The target is a bacterial lipoyl-binding domain-containing protein.

Target sequence: MAEFTVVLPQYGMGMQDGEIVKWLKGPGDRVAEGENLVEVEAAKTTVEVPSPVSGTVLRIIAEEGETVDVRAPIMVIETE

Starting binder sequence: MSLEEIFEIIKELMLKEPENFKMYYRMFKKIAKNMGLSERFYELMQEFYLEYGDEFFEMMRKYFQ

Modelled complex:
């Protein structure tokens, strides 16, 4: 049993940060790899960030409305 | 062959053939599980994700949906 840290990816050229628009999963939720975790907005573009692994959401690091730097931790998943 | 040696091969395939990322991901996950090394699988995936996080994201977004 291990923790997997999800980070804010860079999905646009020159992107330095992004805003957490809406969490689609919360603590205690099961997630499958590829399942969308969060809606993020940067440069007037909104994308959904998929889970890199399967597991259970352990905690949310970045709150809705918060602007976070590219590659900053946003969520922790407990893996099997 | 160790799980780490298998992973180096799989990682190269994922990066060279990103359209097949889902297949390679699930193949490697199954190999690790069958060897009783699921915890090691997640450790290796964390290392890959931290090193190639943007590529990992793009492959997941494009090819796991």
């Amino acid at each position: 049993m291990a923790e997997f840290t999800v980070v804010l990816p860079q999905y646009g050229m020159g992107m330095q940060d992004g805003e957490i628009v809406k969490w689609l999963k919360g603590p205690g939720d099961r997630v499958a790899e590829g399942e969308n975790l969060v809606e993020v907005e940067a440069a007037k573009t909104t994308v959904e960030v998929p889970s890199p692994v399967s597991g259970t959401v352990l905690r949310i690091i970045a709150e809705e409305g918060e602007t976070v730097d590219v590659r900053a931790p946003i969520m922790v998943i407990e893996t099997e | 062959m160790s799980l780490e040696e298998i992973f180096e091969i799989i990682k190269e395939l994922m990066l060279k053939e990103p359209e097949n990322f889902k297949m390679y991901y699930r193949m490697f996950k199954k190999i690790a599980k069958n060897m009783g090394l699921s915890e090691r699988f997640y450790e290796l995936m964390q290392e890959f994700y931290l090193e190639y996080g943007d590529e990992f994201f793009e492959m997941m977004r494009k090819y796991f949906q």

All structures described here, and every gain, loss or lack of change in binding, were computed rather than measured.

The first variant combined p.Tyr25Asn with p.Phe64Trp and ranked lower than the starting binder, which remained the working design. Tyr25, in helix 2, had rested against target Glu33 and hydrogen-bonded to the backbone of target Pro52, whereas Asn25 made no lasting contact. Trp64, in the terminal loop, kept the packing on target Glu33 and Gly34 and added a hydrogen bond to the Glu33 backbone. Losing the tyrosine may have outweighed that gain.

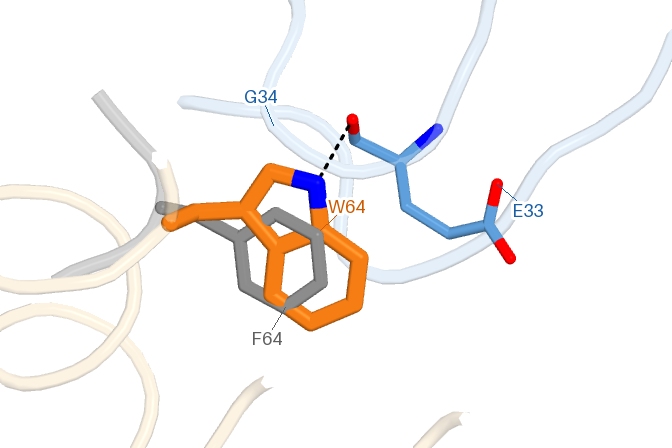
Binder p.Phe64Trp beside target Glu33 and Gly34, with the old side chain gray, the new one orange and target residues blue. In every panel, a dashed line is a polar contact in that particular model; only those that persist from model to model count as bonds in the text.

The substitution p.Gln46Asn, in helix 3, was expected to enhance affinity and was carried forward. The shorter amide still lay against target Phe4 but gave up a hydrogen bond to the backbone of target Thr5, while binder Arg61 gained contact with target Pro50. These changes did not clearly explain the improvement.

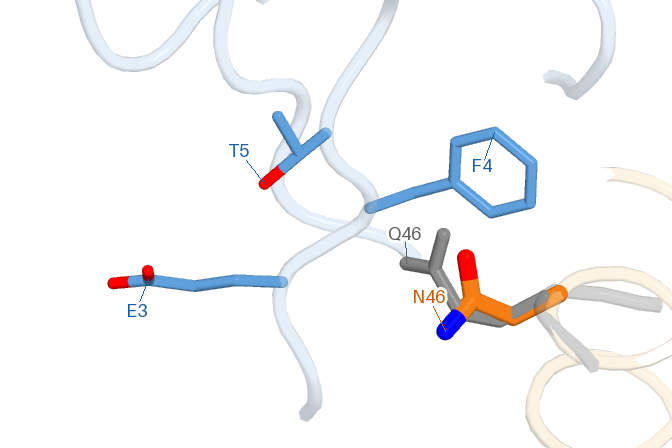
Binder p.Gln46Asn near target Glu3, Phe4 and Thr5.

Together, p.Asn46Gly and p.Phe64Arg were predicted to diminish binding sharply. The complex could not be modelled reliably. Glycine removed the side chain touching target Phe4 and tends to weaken helices, while arginine put a charge where a ring had covered target Glu33 and Gly34. Either might have mattered.

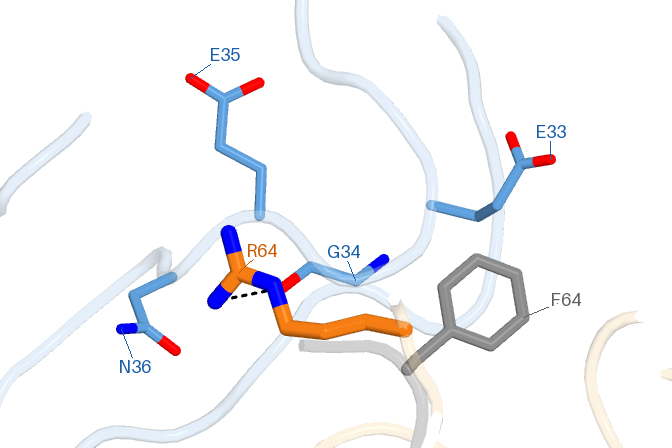
Binder p.Phe64Arg near target Glu33, Gly34, Glu35 and Asn36.

The variant carrying p.Arg26Lys and p.Phe64Leu ranked far lower. Arg26, in helix 2, had formed a salt bridge with target Glu33, which Phe64 also touched. Both substitutions were conservative, yet no trustworthy binding arrangement emerged, leaving the new contacts unknown.

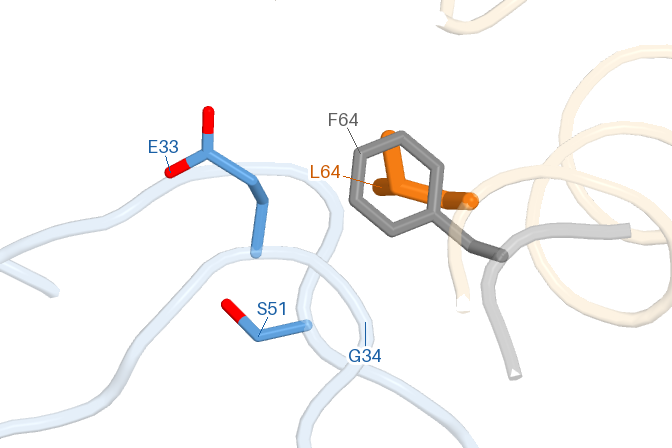
Binder p.Phe64Leu near target Glu33, Gly34 and Ser51.

Pairing p.Lys29Arg with p.Tyr49Asn gave a much poorer predicted binder, whose placement on the target was uncertain. Lys29, in helix 2, had made a salt bridge to target Glu33 and a hydrogen bond to target Ser54. Tyr49, in helix 3, had covered target Phe4, Val6, Val7 and Pro52 and hydrogen-bonded to the Val7 backbone. Asparagine was probably too small and polar for that hydrophobic patch.

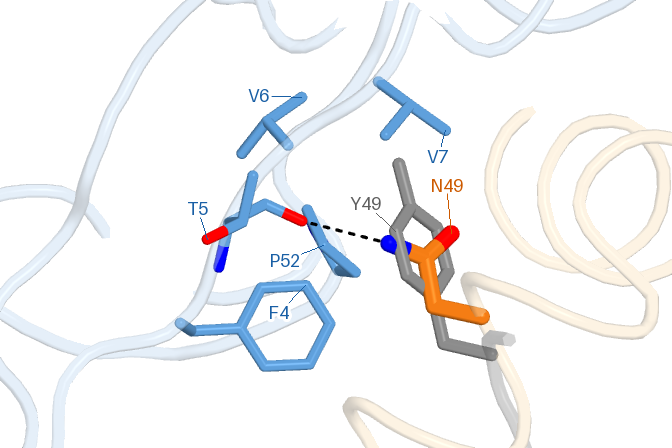
Binder p.Tyr49Asn near target Phe4, Val6, Val7 and Pro52.

On its own, p.Asn46Met was predicted to be very harmful. Methionine still touched target Phe4, although binder Arg61 lost contact with target Pro50. Since asparagine had also outranked glutamine, a short polar side chain seemed to suit this edge of a target strand.

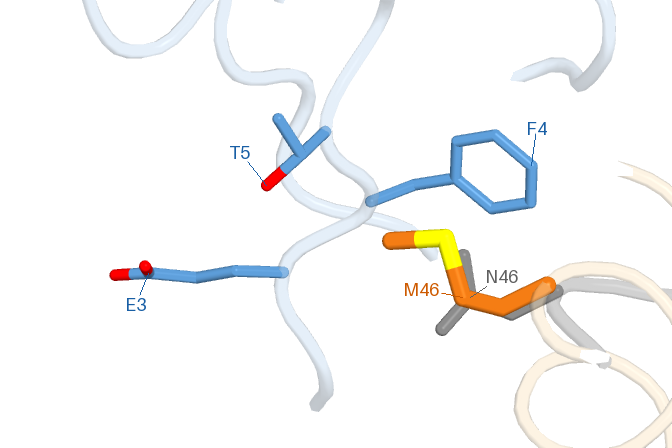
Binder p.Asn46Met near target Glu3, Phe4 and Thr5.

The combination of p.Asn46Tyr and p.Tyr49Leu was expected to reduce affinity greatly, and it yielded no dependable model of the complex. A bulky ring may have crowded target Phe4, while leucine lacked the hydroxyl needed to bond to the backbone of target Val7.

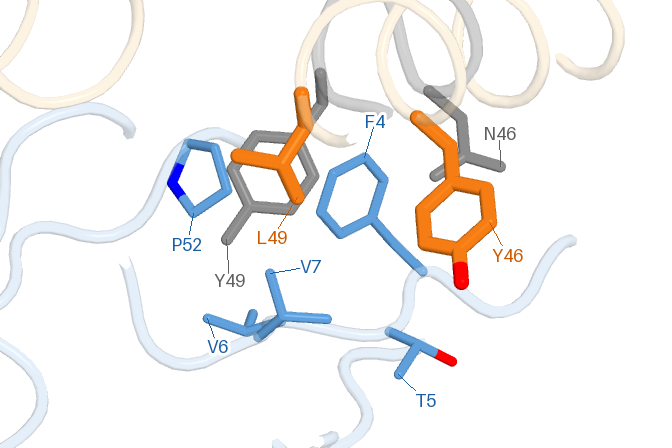
Binder p.Tyr49Leu and p.Asn46Tyr near target Phe4, Thr5, Val6, Val7 and Pro52.

With p.Tyr25Val and p.Phe57His, the binder ranked much lower and could not be positioned with confidence. Phe57, in helix 4, had nestled among target Pro9, Tyr11, Val47, Val49 and Pro50, a largely nonpolar site that probably suited histidine less well. Valine, meanwhile, could not reproduce the hydrogen bond from Tyr25 to target Pro52.

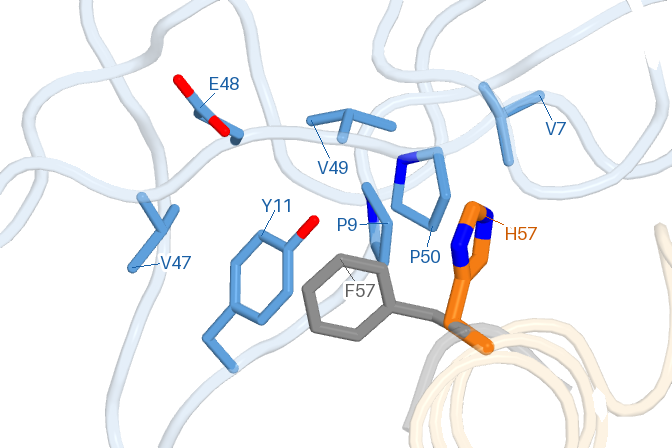
Binder p.Phe57His among target Pro9, Tyr11, Val47, Val49 and Pro50.

The substitution p.Tyr42Phe, in helix 3, was predicted to diminish binding substantially. The ring still met target Val53, Thr79 and Glu80, but the hydrogen bond to target Ser54 disappeared, as did the contact between binder Arg61 and target Pro50. Only a hydroxyl had been removed, suggesting that this partly polar site favored a polar tip on the ring.

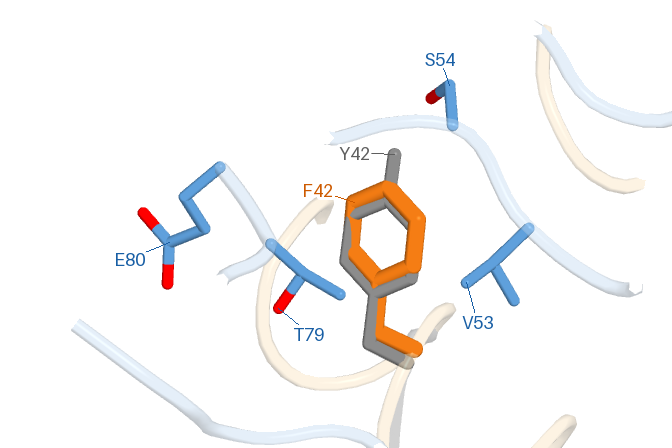
Binder p.Tyr42Phe near target Val53, Ser54, Thr79 and Glu80.

A variant with p.Tyr49Met and p.Glu58Tyr was a far poorer predicted binder. Met49 retained target Phe4, Val7 and Pro52 but lost Val6 and the hydrogen bond to the Val7 backbone. In helix 4, Glu58 had only grazed target Tyr11, and Tyr58 found no stable partner. Other contacts shifted, and binder Arg26 lost its salt bridge to target Glu33. Methionine apparently replaced only part of what tyrosine supplied.

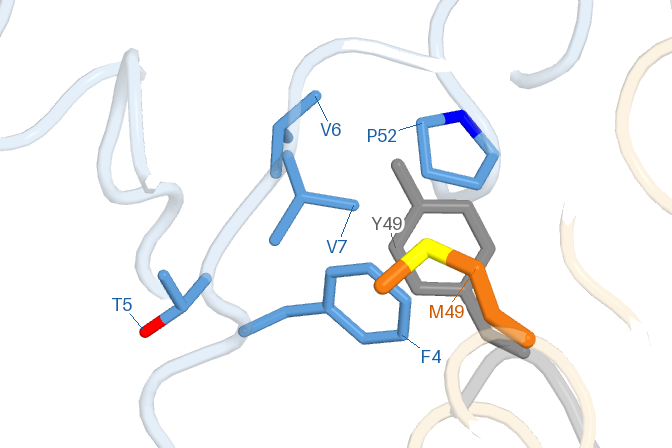
Binder p.Tyr49Met near target Phe4, Val6, Val7 and Pro52.

Introducing p.Tyr42Trp with p.Asp54Leu was predicted to be strongly harmful. Trp42 stayed against target Val53 and Thr79 but traded the hydrogen bond to target Ser54 for one to the backbone of target Glu80. Asp54, in helix 4, had hydrogen-bonded to the backbone of target Gln10 and formed a salt bridge with target Arg71. Leucine could do neither and touched target Tyr11 instead, so lost polar pairing plausibly contributed.

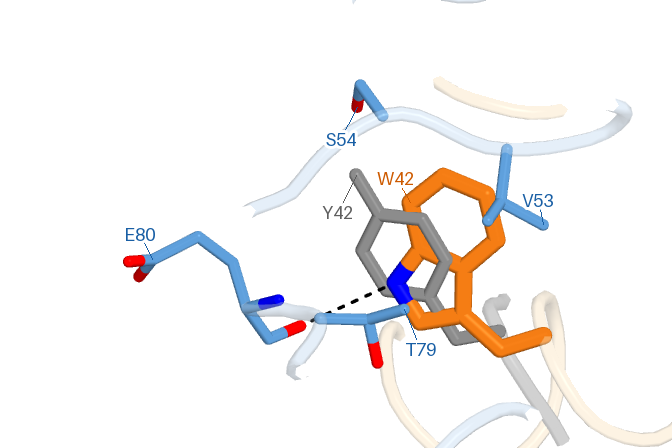
Binder p.Tyr42Trp near target Val53, Ser54, Thr79 and Glu80.

The pair p.Gly53Pro and p.Phe64Gln was predicted to boost binding, and both entered the working design. Gly53 had made no persistent contact, whereas Pro53 leaned on target Arg71 and may have stiffened the start of helix 4. Gln64 kept target Gly34 and exchanged packing on target Glu33 for a hydrogen bond to its backbone. Binder Tyr63 also gained a hydrogen bond to target Glu33, and binder Met60 reached target Gly34. Neither substitution could be credited alone.

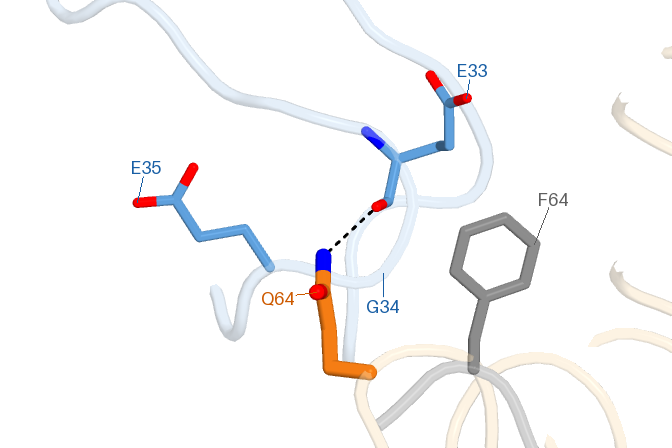
Binder p.Phe64Gln near target Glu33, Gly34 and Glu35.

In helix 2, p.Met35Leu was predicted to be harmless but brought no clear gain, so it was not kept. Neither side chain engaged the target consistently, which probably explained the tolerance, although binder Phe57 lost contact with target Val47.

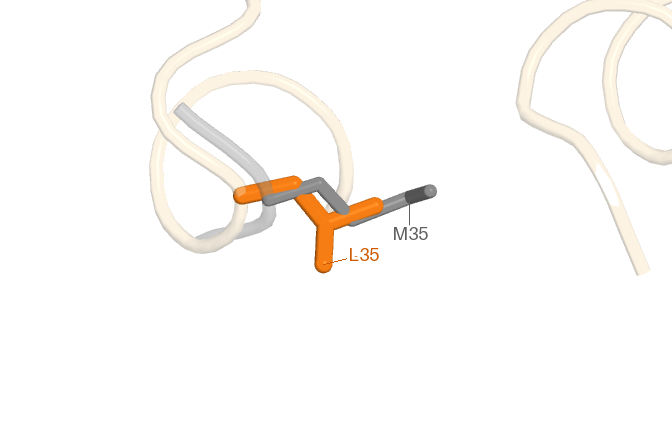
Binder p.Met35Leu, with no target residue close enough to be drawn.

Combining p.Asp54Glu and p.Phe57Glu was expected to reduce affinity severely. Glu54 preserved the links to target Gln10 and Arg71 and also reached target Pro9. Glu57 hydrogen-bonded to target Tyr11 and still touched Pro50, but no longer met Pro9, Val47 or Val49. Binder Tyr25 and Lys29 lost their polar links to the target as well. Placing a charge in the hydrophobic site seemed the likelier cause.

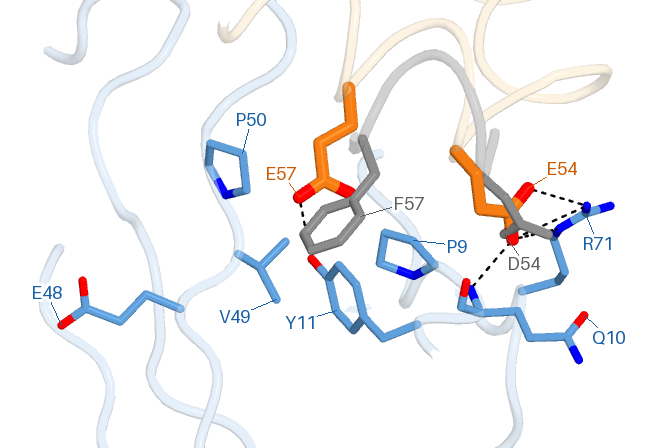
Binder p.Phe57Glu and p.Asp54Glu near target Pro9, Gln10, Tyr11, Val49, Pro50 and Arg71.

The variant with p.Asp54Glu and p.Met59Trp ranked higher and became the working design. Glu54 again added target Pro9 while holding target Gln10 and Arg71, which supported blaming Glu57 for the preceding loss. Binder Asn46 gained a hydrogen bond to the backbone of target Thr5, and binder Pro53 reached target Val7. Position 59, in helix 4, had no regular target contact before or after. The longer acid may have fitted better, but an indirect effect of tryptophan remained possible.

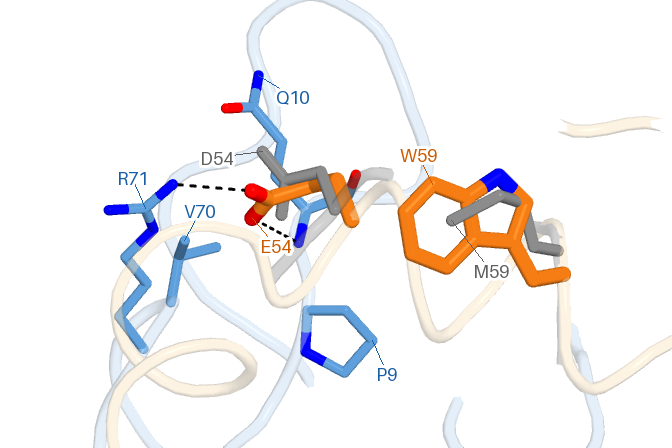
Binder p.Asp54Glu near target Pro9, Gln10, Val70 and Arg71.

Together, p.Tyr42His and p.Met60Lys ranked far lower and were discarded. Tyr42, by then without its bond to target Ser54, had still spanned target Val53, Thr79 and Glu80, whereas histidine touched only Thr79. In helix 4, Lys60 formed a salt bridge with target Glu33 but abandoned the packing of Met60 on target Gly34, Pro50 and Pro52. Binder Lys29 lost its own bridge to that glutamate, so the new charge may merely have displaced an existing partner.

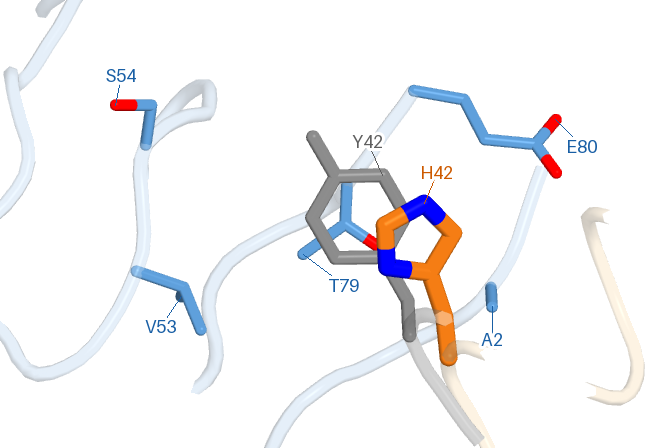
Binder p.Tyr42His near target Val53, Ser54, Thr79 and Glu80.

The best design carried p.Gln46Asn, p.Gly53Pro, p.Asp54Glu, p.Met59Trp and p.Phe64Gln. It ranked far higher than the starting binder, and its interface was modelled with confidence.

Final binder sequence: MSLEEIFEIIKELMLKEPENFKMYYRMFKKIAKNMGLSERFYELMNEFYLEYPEEFFEWMRKYQQ

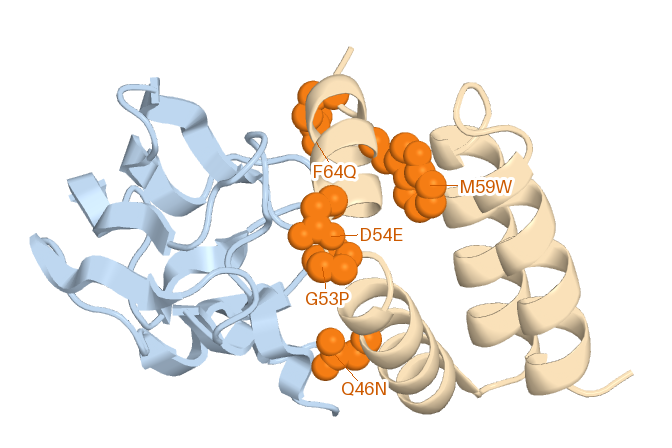
The whole final complex, with the target pale blue, the binder pale orange and side chains that differ from the start as orange spheres.

Overall, the predictions favored a hydrophobic center: binder Tyr49 over target Phe4, Val6, Val7 and Pro52, Phe57 among target Pro9, Tyr11, Val47, Val49 and Pro50, and Met60 against target Pro50 and Pro52. Around it, they favored tyrosines at binder positions 25 and 42, a short amide at 46, and proline at 53 followed by an acid facing target Gln10 and Arg71. Binder Lys29, Tyr63 and Gln64 supplied polar partners for target Glu33. The clearest substitutions to avoid, each tested alone, were removing the hydroxyl at 42 and placing methionine at 46. Evidence from paired substitutions also argued against replacing Tyr25 or Tyr49, removing the acid at 54, or putting polar or charged side chains at 57 and 60.